A nanobody against the bacterial ATP-dependent helicase HrpB

Target, HrpB (the sequence may be a single domain of it): MPSGSRVRVDYADPAAPVLAVKLQETFGWADAPRVAGGRVPVLLHLLSPAGRPVAVTADLASFWRTGYPQVRAELRGRYPRHPWPEDPTTAEPTRRAAPRRR

Starting nanobody, numbered sequentially rather than by an antibody scheme: QVQLQESGGGLVQPGGSLRLSCAASGTDVSENDNGWYRQAPGKERELVASIISGGFTNYAESVEGRFTISRDNVKNTLYLQMNSLKPEDTAMYYCRDFDSDSWGQGTQVTVSS

Predicted starting complex, target first:
């Protein structure tokens, strides 16, 4: 759990903690994480590879079904070296990631 | 200095529709990330719809296919179109500006036969 270390939960509103994370790091997730023993839902700010917002959601499963296809269609042309799986829930999260090229 | 005011709530029968409005001042909704939350009695607030400045929208599973978030940049107003309403949608509805972390006062939606 703590080994992910890139988790930067913002508790400015303790009733609605915020996690800003690049979309590719959430591949393989079925649901948004919860904190405080599962009692406090986390609001996800999903970011492009360049760190710009692409979604705000507390329901990651719904995002995968309805939002991600639109994000993928829009952004895969701008970020062709990044992975854009058709089914992100079975994809491995990308921690290595900048594309390799010459 | 950001102010948000919701309107459009009311009593509606199951299967009915309502459109909520959130008039904003002190900010430009077209440049911000915004959302609609709801809170039923005895429950935590939940995000039901969001729209980011780039125009992508997202929805909670419970409202997927029934609710639509949108905005009118000329009127500086955020909307929530709610169709096929169910008793489970009964709640106080709030708009939120994520950039300033501002909330409106809320508008009540009651779905009852």
């Amino acid at each position: 759990m703590p080994s992910g270390s890139r988790v930067r939960v913002d508790y400015a509103d303790p009733a609605a903690p915020v996690l800003a994370v690049k979309l590719q790091e959430t591949f393989g997730w079925a649901d948004a994480p919860r904190v405080a023993g599962g009692r406090v839902p986390v609001l996800l700010h999903l970011l492009s590879p360049a760190g710009r917002p692409v979604a705000v959601t507390a329901d990651l499963a719904s995002f995968w079904r309805t939002g991600y296809p639109q994000v993928r269609a829009e952004l895969r042309g701008r970020y062709p070296r990044h992975p854009w799986p058709e089914d992100p829930t079975t994809a491995e999260p990308t921690r290595r990631a900048a594309p390799r090229r010459r | 200095q950001v102010q948000l005011q919701e309107s459009g709530g009311g009593l509606v029968q199951p299967g009915g529709s309502l459109r909520l409005s959130c008039a904003a001042s002190g900010t430009d909704v077209s440049e911000n990330d915004n959302g609609w939350y709801r809170q039923a009695p005895g429950k935590e607030r939940e995000l039901v719809a969001s729209i980011i400045s780039g125009g992508f929208t997202n929805y909670a599973e419970s409202v997927e296919g029934r609710f639509t978030i949108s905005r009118d940049n000329v009127k500086n107003t955020l909307y929530l179109q709610m169709n096929s309403l169910k008793p489970e949608d009964t709640a106080m509805y709030y708009c939120r500006d994520f950039d300033s972390d501002s909330w409106g006062q809320g508008t009540q939606v009651t779905v009852s036969s």

All structures here were computed, so every effect on binding is a prediction, not a measurement.

Variant 1. Upon making S50A and T57N in CDR2 of the starting design, the complex was predicted to form less readily. Binder Ser50 had rested against target Val56, a strand residue, and hydrogen-bonded to its backbone, while binder Thr57 had only grazed target Gly67. The variant could not be placed reliably. Alanine lacks serine's hydroxyl, making the lost bond a reasonable suspect, but the pair did not separate the two changes. The starting design remained the parent.

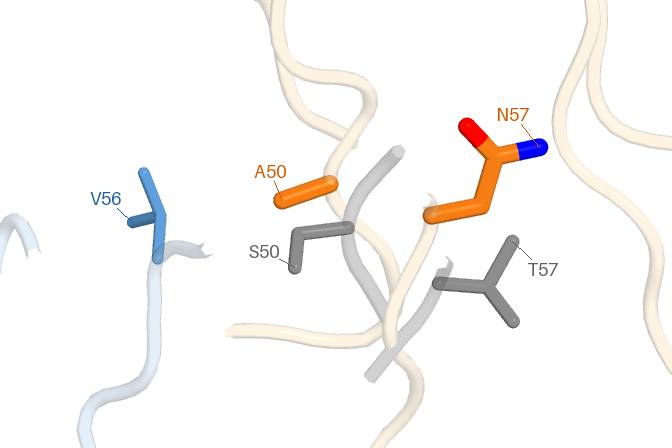
S50A and T57N near target Val56, with old side chains in gray, new ones in orange and target residues in blue. Only one of the repeated predictions is pictured each time, with dashes for its possible hydrogen bonds; the description keeps to bonds found in a majority of the models.

Variant 2. The I52T variant, also changed in CDR2, was predicted to bind the target better. Binder Ile52 had lain against target Val54 and Ala55. Threonine kept that footing and also reached target Pro53, in the loop leading into the strand. It branches at the beta carbon as isoleucine does but is smaller and carries a hydroxyl, which may have suited a spot so close to the target's backbone. This variant became the parent.

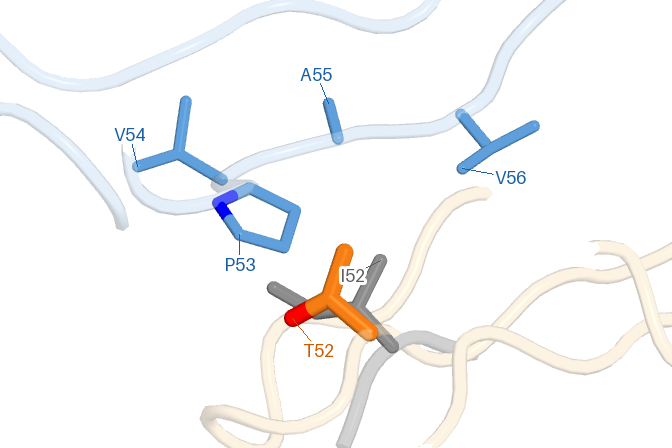
I52T beside target Pro53, Val54, Ala55 and Val56.

Variant 3. Swapping in G54L gave a stronger predicted binder. Gly54 of CDR2 had made no lasting contact, whereas leucine settled against target Arg52, whose side chain offers a hydrocarbon stretch beneath its charged tip. Binder Thr52 also gained a hydrogen bond to the backbone of target Pro53, so the benefit may have come partly from seating the whole loop better. G54L joined I52T in the parent.

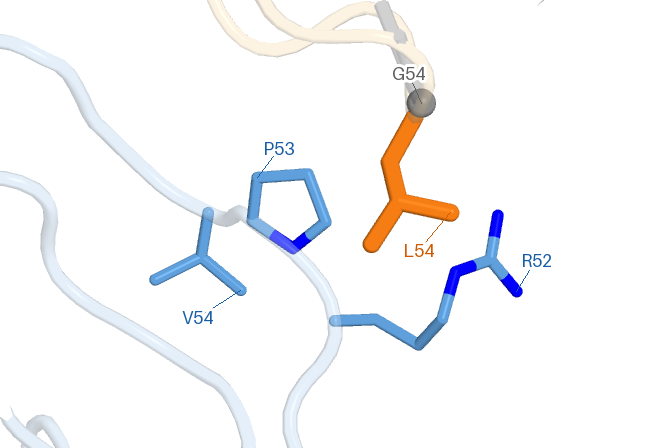
G54L with target Arg52, Pro53 and Val54.

Variant 4. With T52S, the modelled complex formed much less readily. Binder Thr52 had hydrogen-bonded to the backbone of target Pro53 and fitted against Pro53, Val54 and Ala55. Serine held on to Val54 alone, and the bond disappeared even though a hydroxyl remained. Threonine's methyl group probably both filled space and helped aim that hydroxyl. The parent kept Thr52.

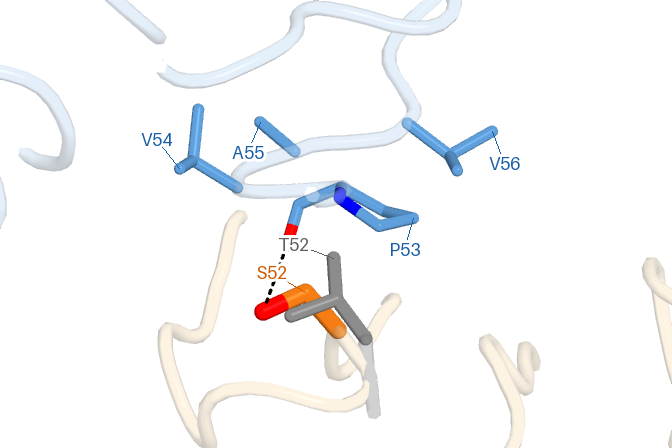
T52S beside target Pro53 through Val56.

Variant 5. The variant carrying S50W and L54V was expected to bind far worse. No dependable pose replaced the parent's, in which binder Ser50 bonded to the backbone of target Val56 and binder Leu54 leaned on target Arg52. Tryptophan could have crowded the strand, and the shorter valine could have fallen short of the arginine, but their shares were unresolved. Neither change was kept.

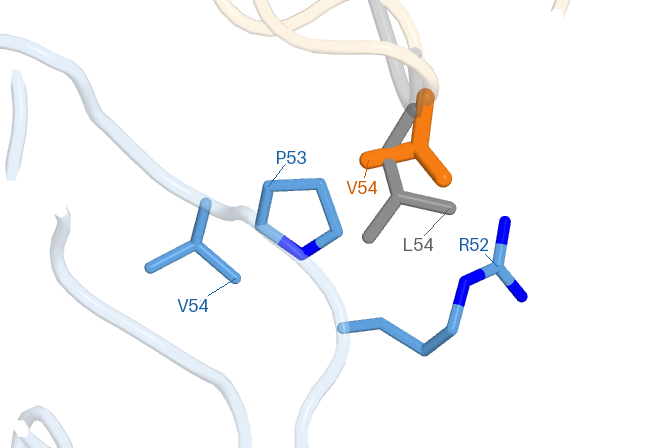
L54V near target Arg52, Pro53 and Val54, with the variant laid onto the parent's pose.

Variant 6. Putting D33Y into CDR1 left a much weaker binder in the prediction. Binder Asp33 had sat against target Pro53 and Val56. Those nonpolar neighbors might seem inviting for an aromatic ring, yet the tyrosine variant found no convincing position on the target. The space may have been too narrow for a broad, rigid side chain, and the parent retained Asp33.

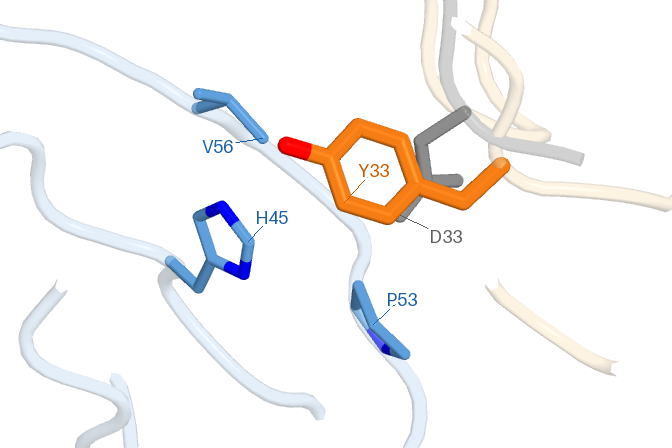
D33Y with target His45, Pro53 and Val56.

Variant 7. Upon combining S50I with L54Y, the complex was computed to form far less readily. Isoleucine removed the hydroxyl with which binder Ser50 had engaged the backbone of target Val56, and tyrosine put a ring where binder Leu54 had met target Arg52. Aromatic rings often stack well on arginine, but without a trustworthy pose there was no telling whether this one helped or hurt. The parent stood.

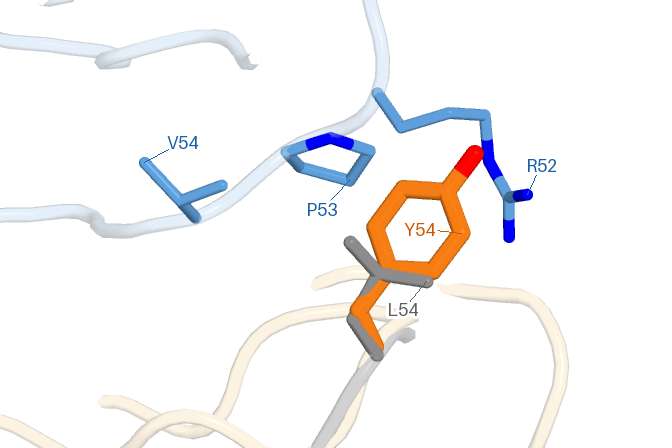
L54Y near target Arg52, Pro53 and Val54, shown with the variant superposed on the parent's pose.

Variant 8. The R96Y variant, changed in CDR3, was predicted to bind worse. Binder Arg96 had only brushed target Leu43, and tyrosine made no persistent contact. So small a difference in contacts did not explain the result, although the arginine's charge or its support of the CDR3 loop might have mattered. Arg96 stayed.

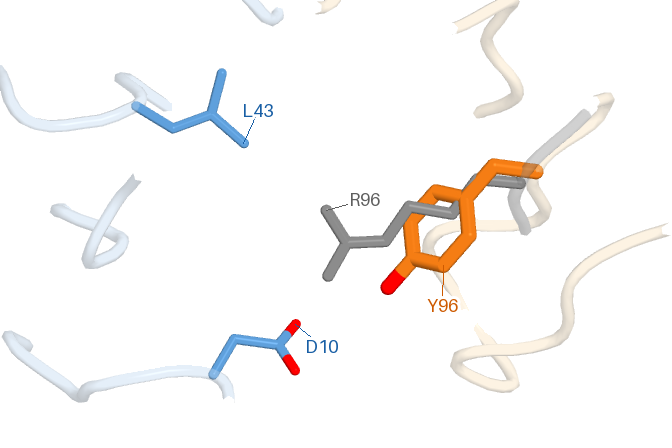
R96Y with target Asp10 and Leu43.

Variant 9. Swapping in S50I alone produced a far weaker predicted binder. Where binder Ser50 had nestled against target Val56 and bonded to its backbone, isoleucine brought branched bulk and no hydroxyl, and the binder no longer docked reliably. Being hydrophobic beside a valine was evidently not enough. This change could account for the loss in variant 7 by itself, leaving L54Y unjudged. The parent kept Ser50.

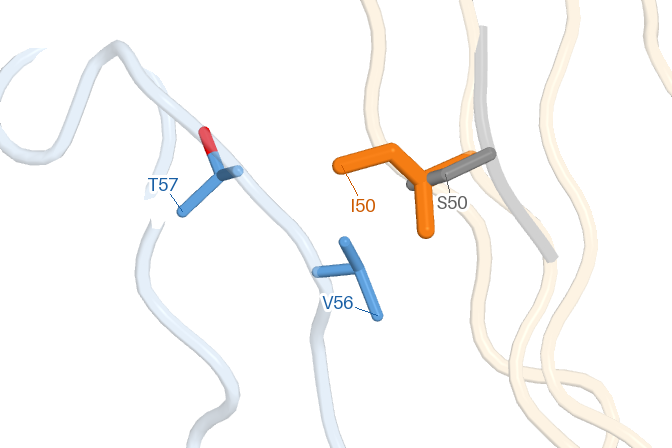
S50I beside target Val56 and Thr57, with the variant placed in the parent's pose.

Variant 10. With T57N alone, the modelled complex formed about as readily as before. Binder Thr57 had skimmed target Gln70, and asparagine skimmed Gly67 and Gln70 on the same helix. One small polar residue seemed as good as another at this fringe position. That pointed to S50A as the likelier cause of the loss in variant 1, although the parent had changed since then. T57N was not carried forward.

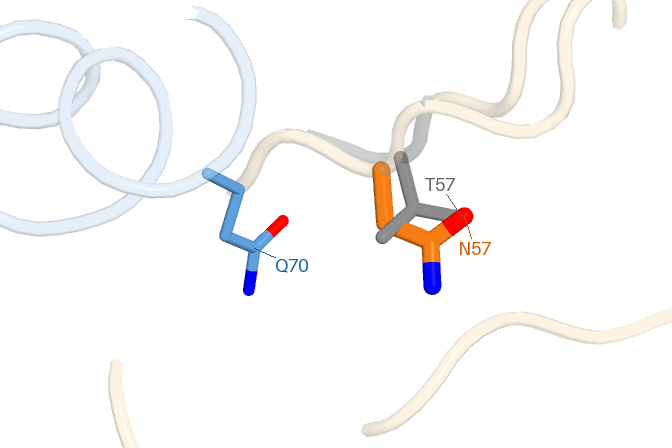
T57N near target Gln70.

Variant 11. The variant with D33F and S53E was predicted to bind much worse. Binder Asp33 had contacted target Pro53 and Val56, while binder Ser53 in CDR2 had made only glancing contact with Pro53. No reliable pose emerged, so nothing showed whether the glutamate could pair with nearby target Arg52. The result echoed D33Y and fitted a dislike of rings at binder position 33, though S53E may have contributed. Both changes were dropped.

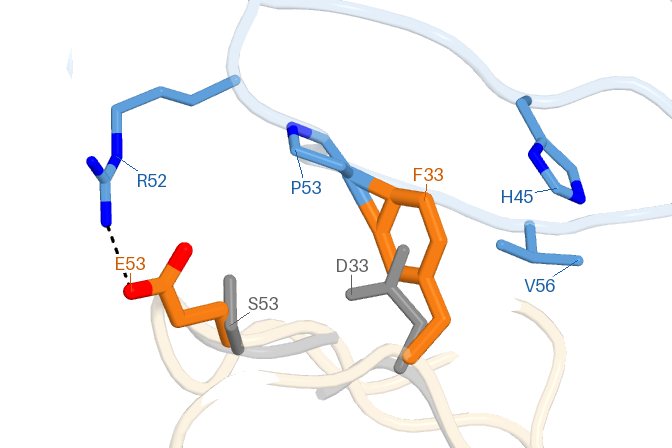
D33F and S53E with target His45, Arg52, Pro53 and Val56.

Variant 12. Introducing T52Y made the binder much weaker in the modelling. Binder Thr52 had fitted closely along target Pro53, Val54 and Ala55, and the tyrosine variant had no well-defined pose. Tyrosine has a hydroxyl too, but at the far end of a large ring, probably out of position for the bond to the Pro53 backbone. The parent was unchanged.

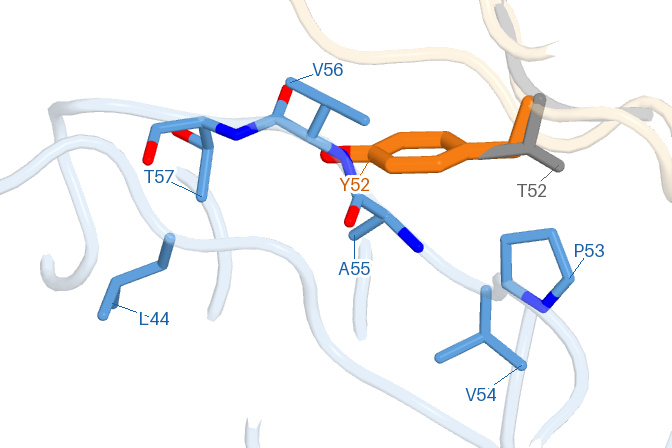
T52Y near target Leu44 and Pro53 through Thr57, with the variant laid onto the parent's pose.

Variant 13. Upon making N58A and Y59V in CDR2, the complex was predicted to form far more readily. Binder Asn58 had lightly touched target Val56, Thr57, Phe63 and Gly67, and alanine did the same except at Gly67. Binder Tyr59 had only grazed target Ser62, whereas Val59 hydrogen-bonded to it through its own backbone. Tyr59 had made such a bond in the starting design, so it did not require valine. The smaller side chains may have let this segment settle against the target helix, but neither could be credited separately. Both entered the parent.

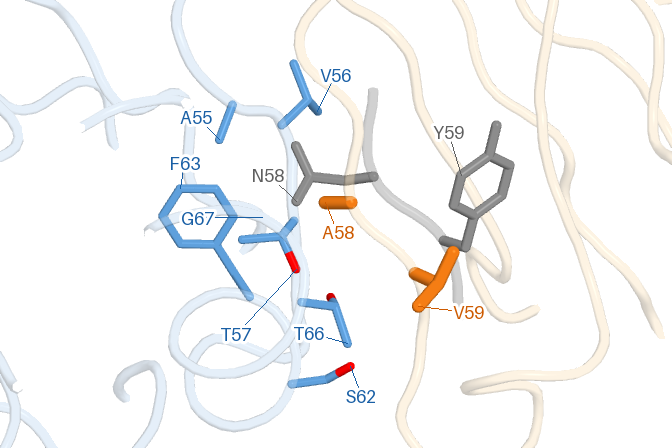
N58A and Y59V facing target Ala55, Val56, Thr57, Ser62, Phe63, Thr66 and Gly67.

Variant 14. The variant pairing T52F with F98W was expected to bind far worse. Binder Thr52 had bonded to the backbone of target Pro53, and Phe98 in CDR3 had covered a largely nonpolar patch of target Leu43, His45 and Val56. With both enlarged, the binder could not be positioned with any certainty. The earlier T52Y result made the ring at binder position 52 a plausible cause, leaving the effect of tryptophan unknown. Neither change was adopted.

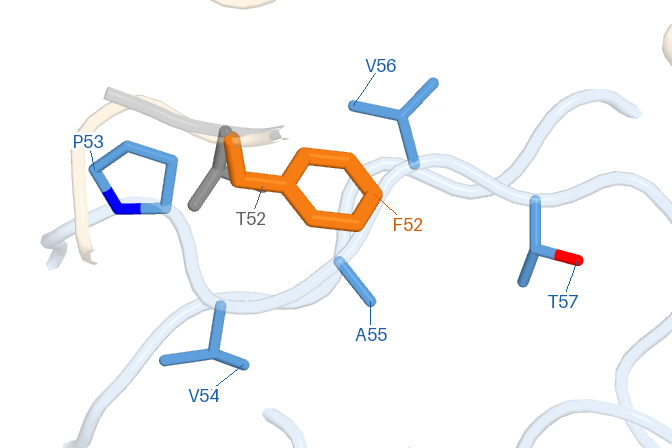
T52F beside target Pro53 through Thr57, with the variant superposed on the parent's pose.

Variant 15. Swapping in L54G, which restored the original glycine, gave a much weaker predicted binder. Binder Leu54 had rested on target Arg52 and Pro53. Without it the nanobody took a different pose, in which the backbone of Gly54 hydrogen-bonded to target Glu86. Together with variant 3, this suggested that leucine helped hold CDR2 in place, through its contacts or by limiting the loop's flexibility. Leu54 stayed.

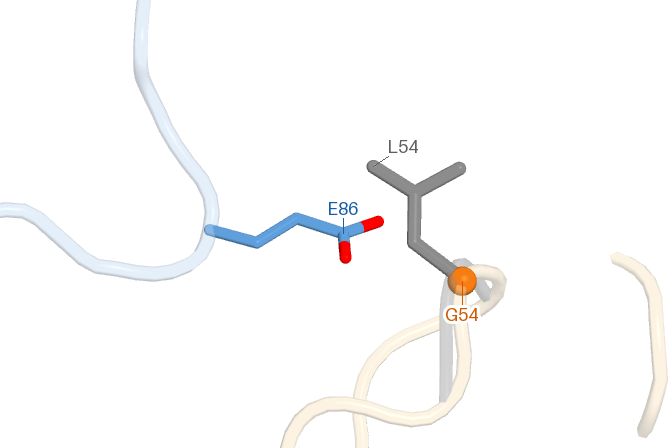
L54G near target Glu86, with the parent laid onto the variant's pose.

Variant 16. With S50W alone, the computed complex formed much less readily. The contact and hydrogen bond between binder Ser50 and target Val56 gave way to no credible pose. Alanine, isoleucine and tryptophan variants had now all fared poorly, consistent with a need for the hydroxyl and little spare room. S50W could also explain variant 5 without implicating L54V. The parent again kept Ser50.

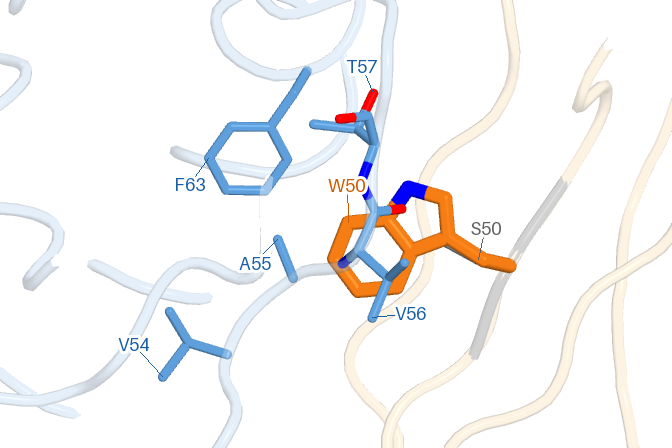
S50W near target Val54 through Thr57 and Phe63, with the variant placed in the parent's pose.

Variant 17. The F56V variant was predicted to bind far worse. Phe56 in CDR2 had spanned target Val54 on the strand and Gln70, Val71, Glu74 and Leu75 on the helix, while valine reached only Val54 and Val71. Binder Thr52 left target Pro53 and bonded to the backbone of Val54 instead, binder Leu54 picked up target Val54 and Leu75, and framework Leu47 lost target Val56. The loop seemed to shift toward the space the ring had filled without making up for it. Phe56 was retained.

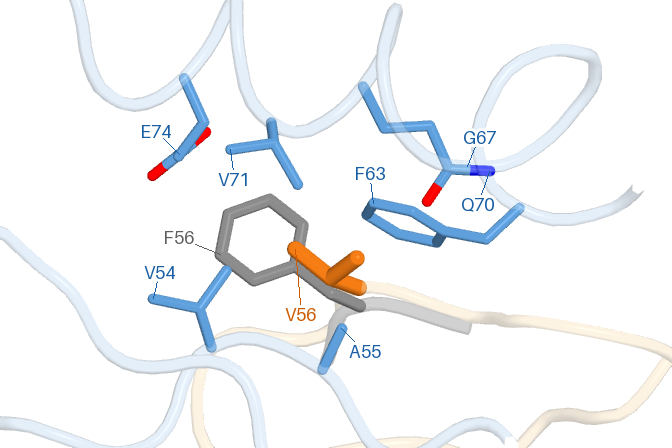
F56V among target Val54, Ala55, Phe63, Gly67, Gln70, Val71 and Glu74.

Variant 18. Exchanging threonine for methionine, T52M, yielded a weaker predicted binder. Methionine kept the contacts with target Pro53, Val54 and Ala55 and extended to Val56, but lost the hydrogen bond to the Pro53 backbone. Binder Asp33 also lost target Val56. A new hydrogen bond from binder Ser53 to target Arg52 and a salt bridge from binder Glu61 to target Arg65 did not compensate. Methionine's flexibility may explain why it cost less than the rings had, but Thr52 stayed.

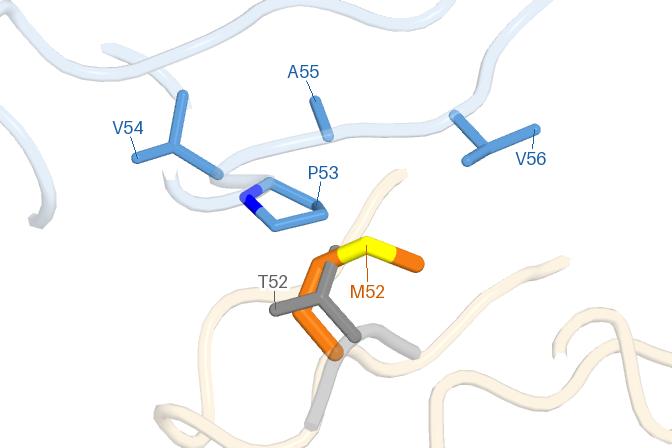
T52M beside target Pro53, Val54, Ala55 and Val56.

Variant 19. Upon making D33K, the complex was predicted to form about as readily as the parent's. Like aspartate, lysine lay against target Pro53 and Val56, and it also reached His45, while binder Leu47 lost touch with target Thr57. Since reversing the charge mattered so little, shape was the likelier constraint here: a slender, flexible chain could fit where a ring apparently could not. The change was not kept.

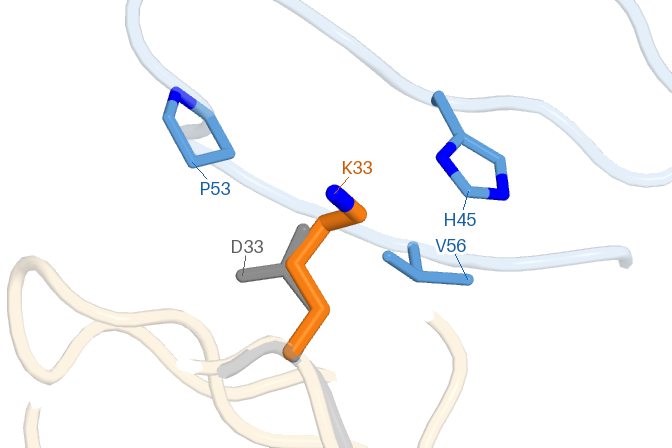
D33K with target His45, Pro53 and Val56.

The best design overall was variant 13, carrying I52T, G54L, N58A and Y59V. Its interface was modelled with confidence, and it was predicted to bind far better than the starting nanobody.

Final sequence: QVQLQESGGGLVQPGGSLRLSCAASGTDVSENDNGWYRQAPGKERELVASITSLGFTAVAESVEGRFTISRDNVKNTLYLQMNSLKPEDTAMYYCRDFDSDSWGQGTQVTVSS

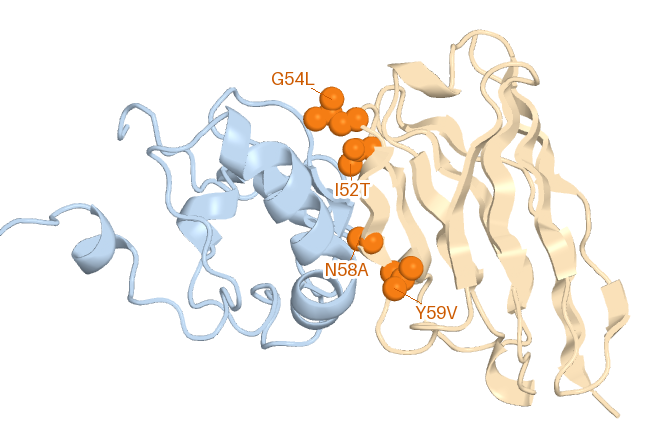
The whole final complex, with the target in pale blue, the binder in pale orange and the side chains that differ from the start as orange spheres.

On this target, the predictions favored a CDR2 fitted closely along the loop and strand from Arg52 to Thr57. They favored a small hydroxyl side chain, serine, at binder position 50 for the backbone of target Val56, and threonine at 52 to supply both a snug fit and a bond to the backbone of target Pro53. Leucine suited binder position 54, over target Arg52 and Pro53, and a large hydrophobic ring suited 56, between the target's strand and helix. Alanine at 58 and valine at 59 were favored as a pair, beside target Phe63 and Ser62.

Around this core, binder Leu47 and Phe98 gave nonpolar cover to target Val56, and Phe98 also to Leu43 and His45. Binder Glu64 hydrogen-bonded to target Ser62 and formed a salt bridge with Arg65, while binder Glu61 bonded through its backbone to target Asp59 despite their like charges. None of these binder residues was changed alone, so their requirements remained open. Binder position 33 accepted either charge, and 57 accepted threonine or asparagine. The predictions argued against aromatic rings at binder positions 33 and 52, bulky side chains at 50, tyrosine in place of Arg96, and trimming Thr52, Leu54 or Phe56 to serine, glycine or valine, respectively.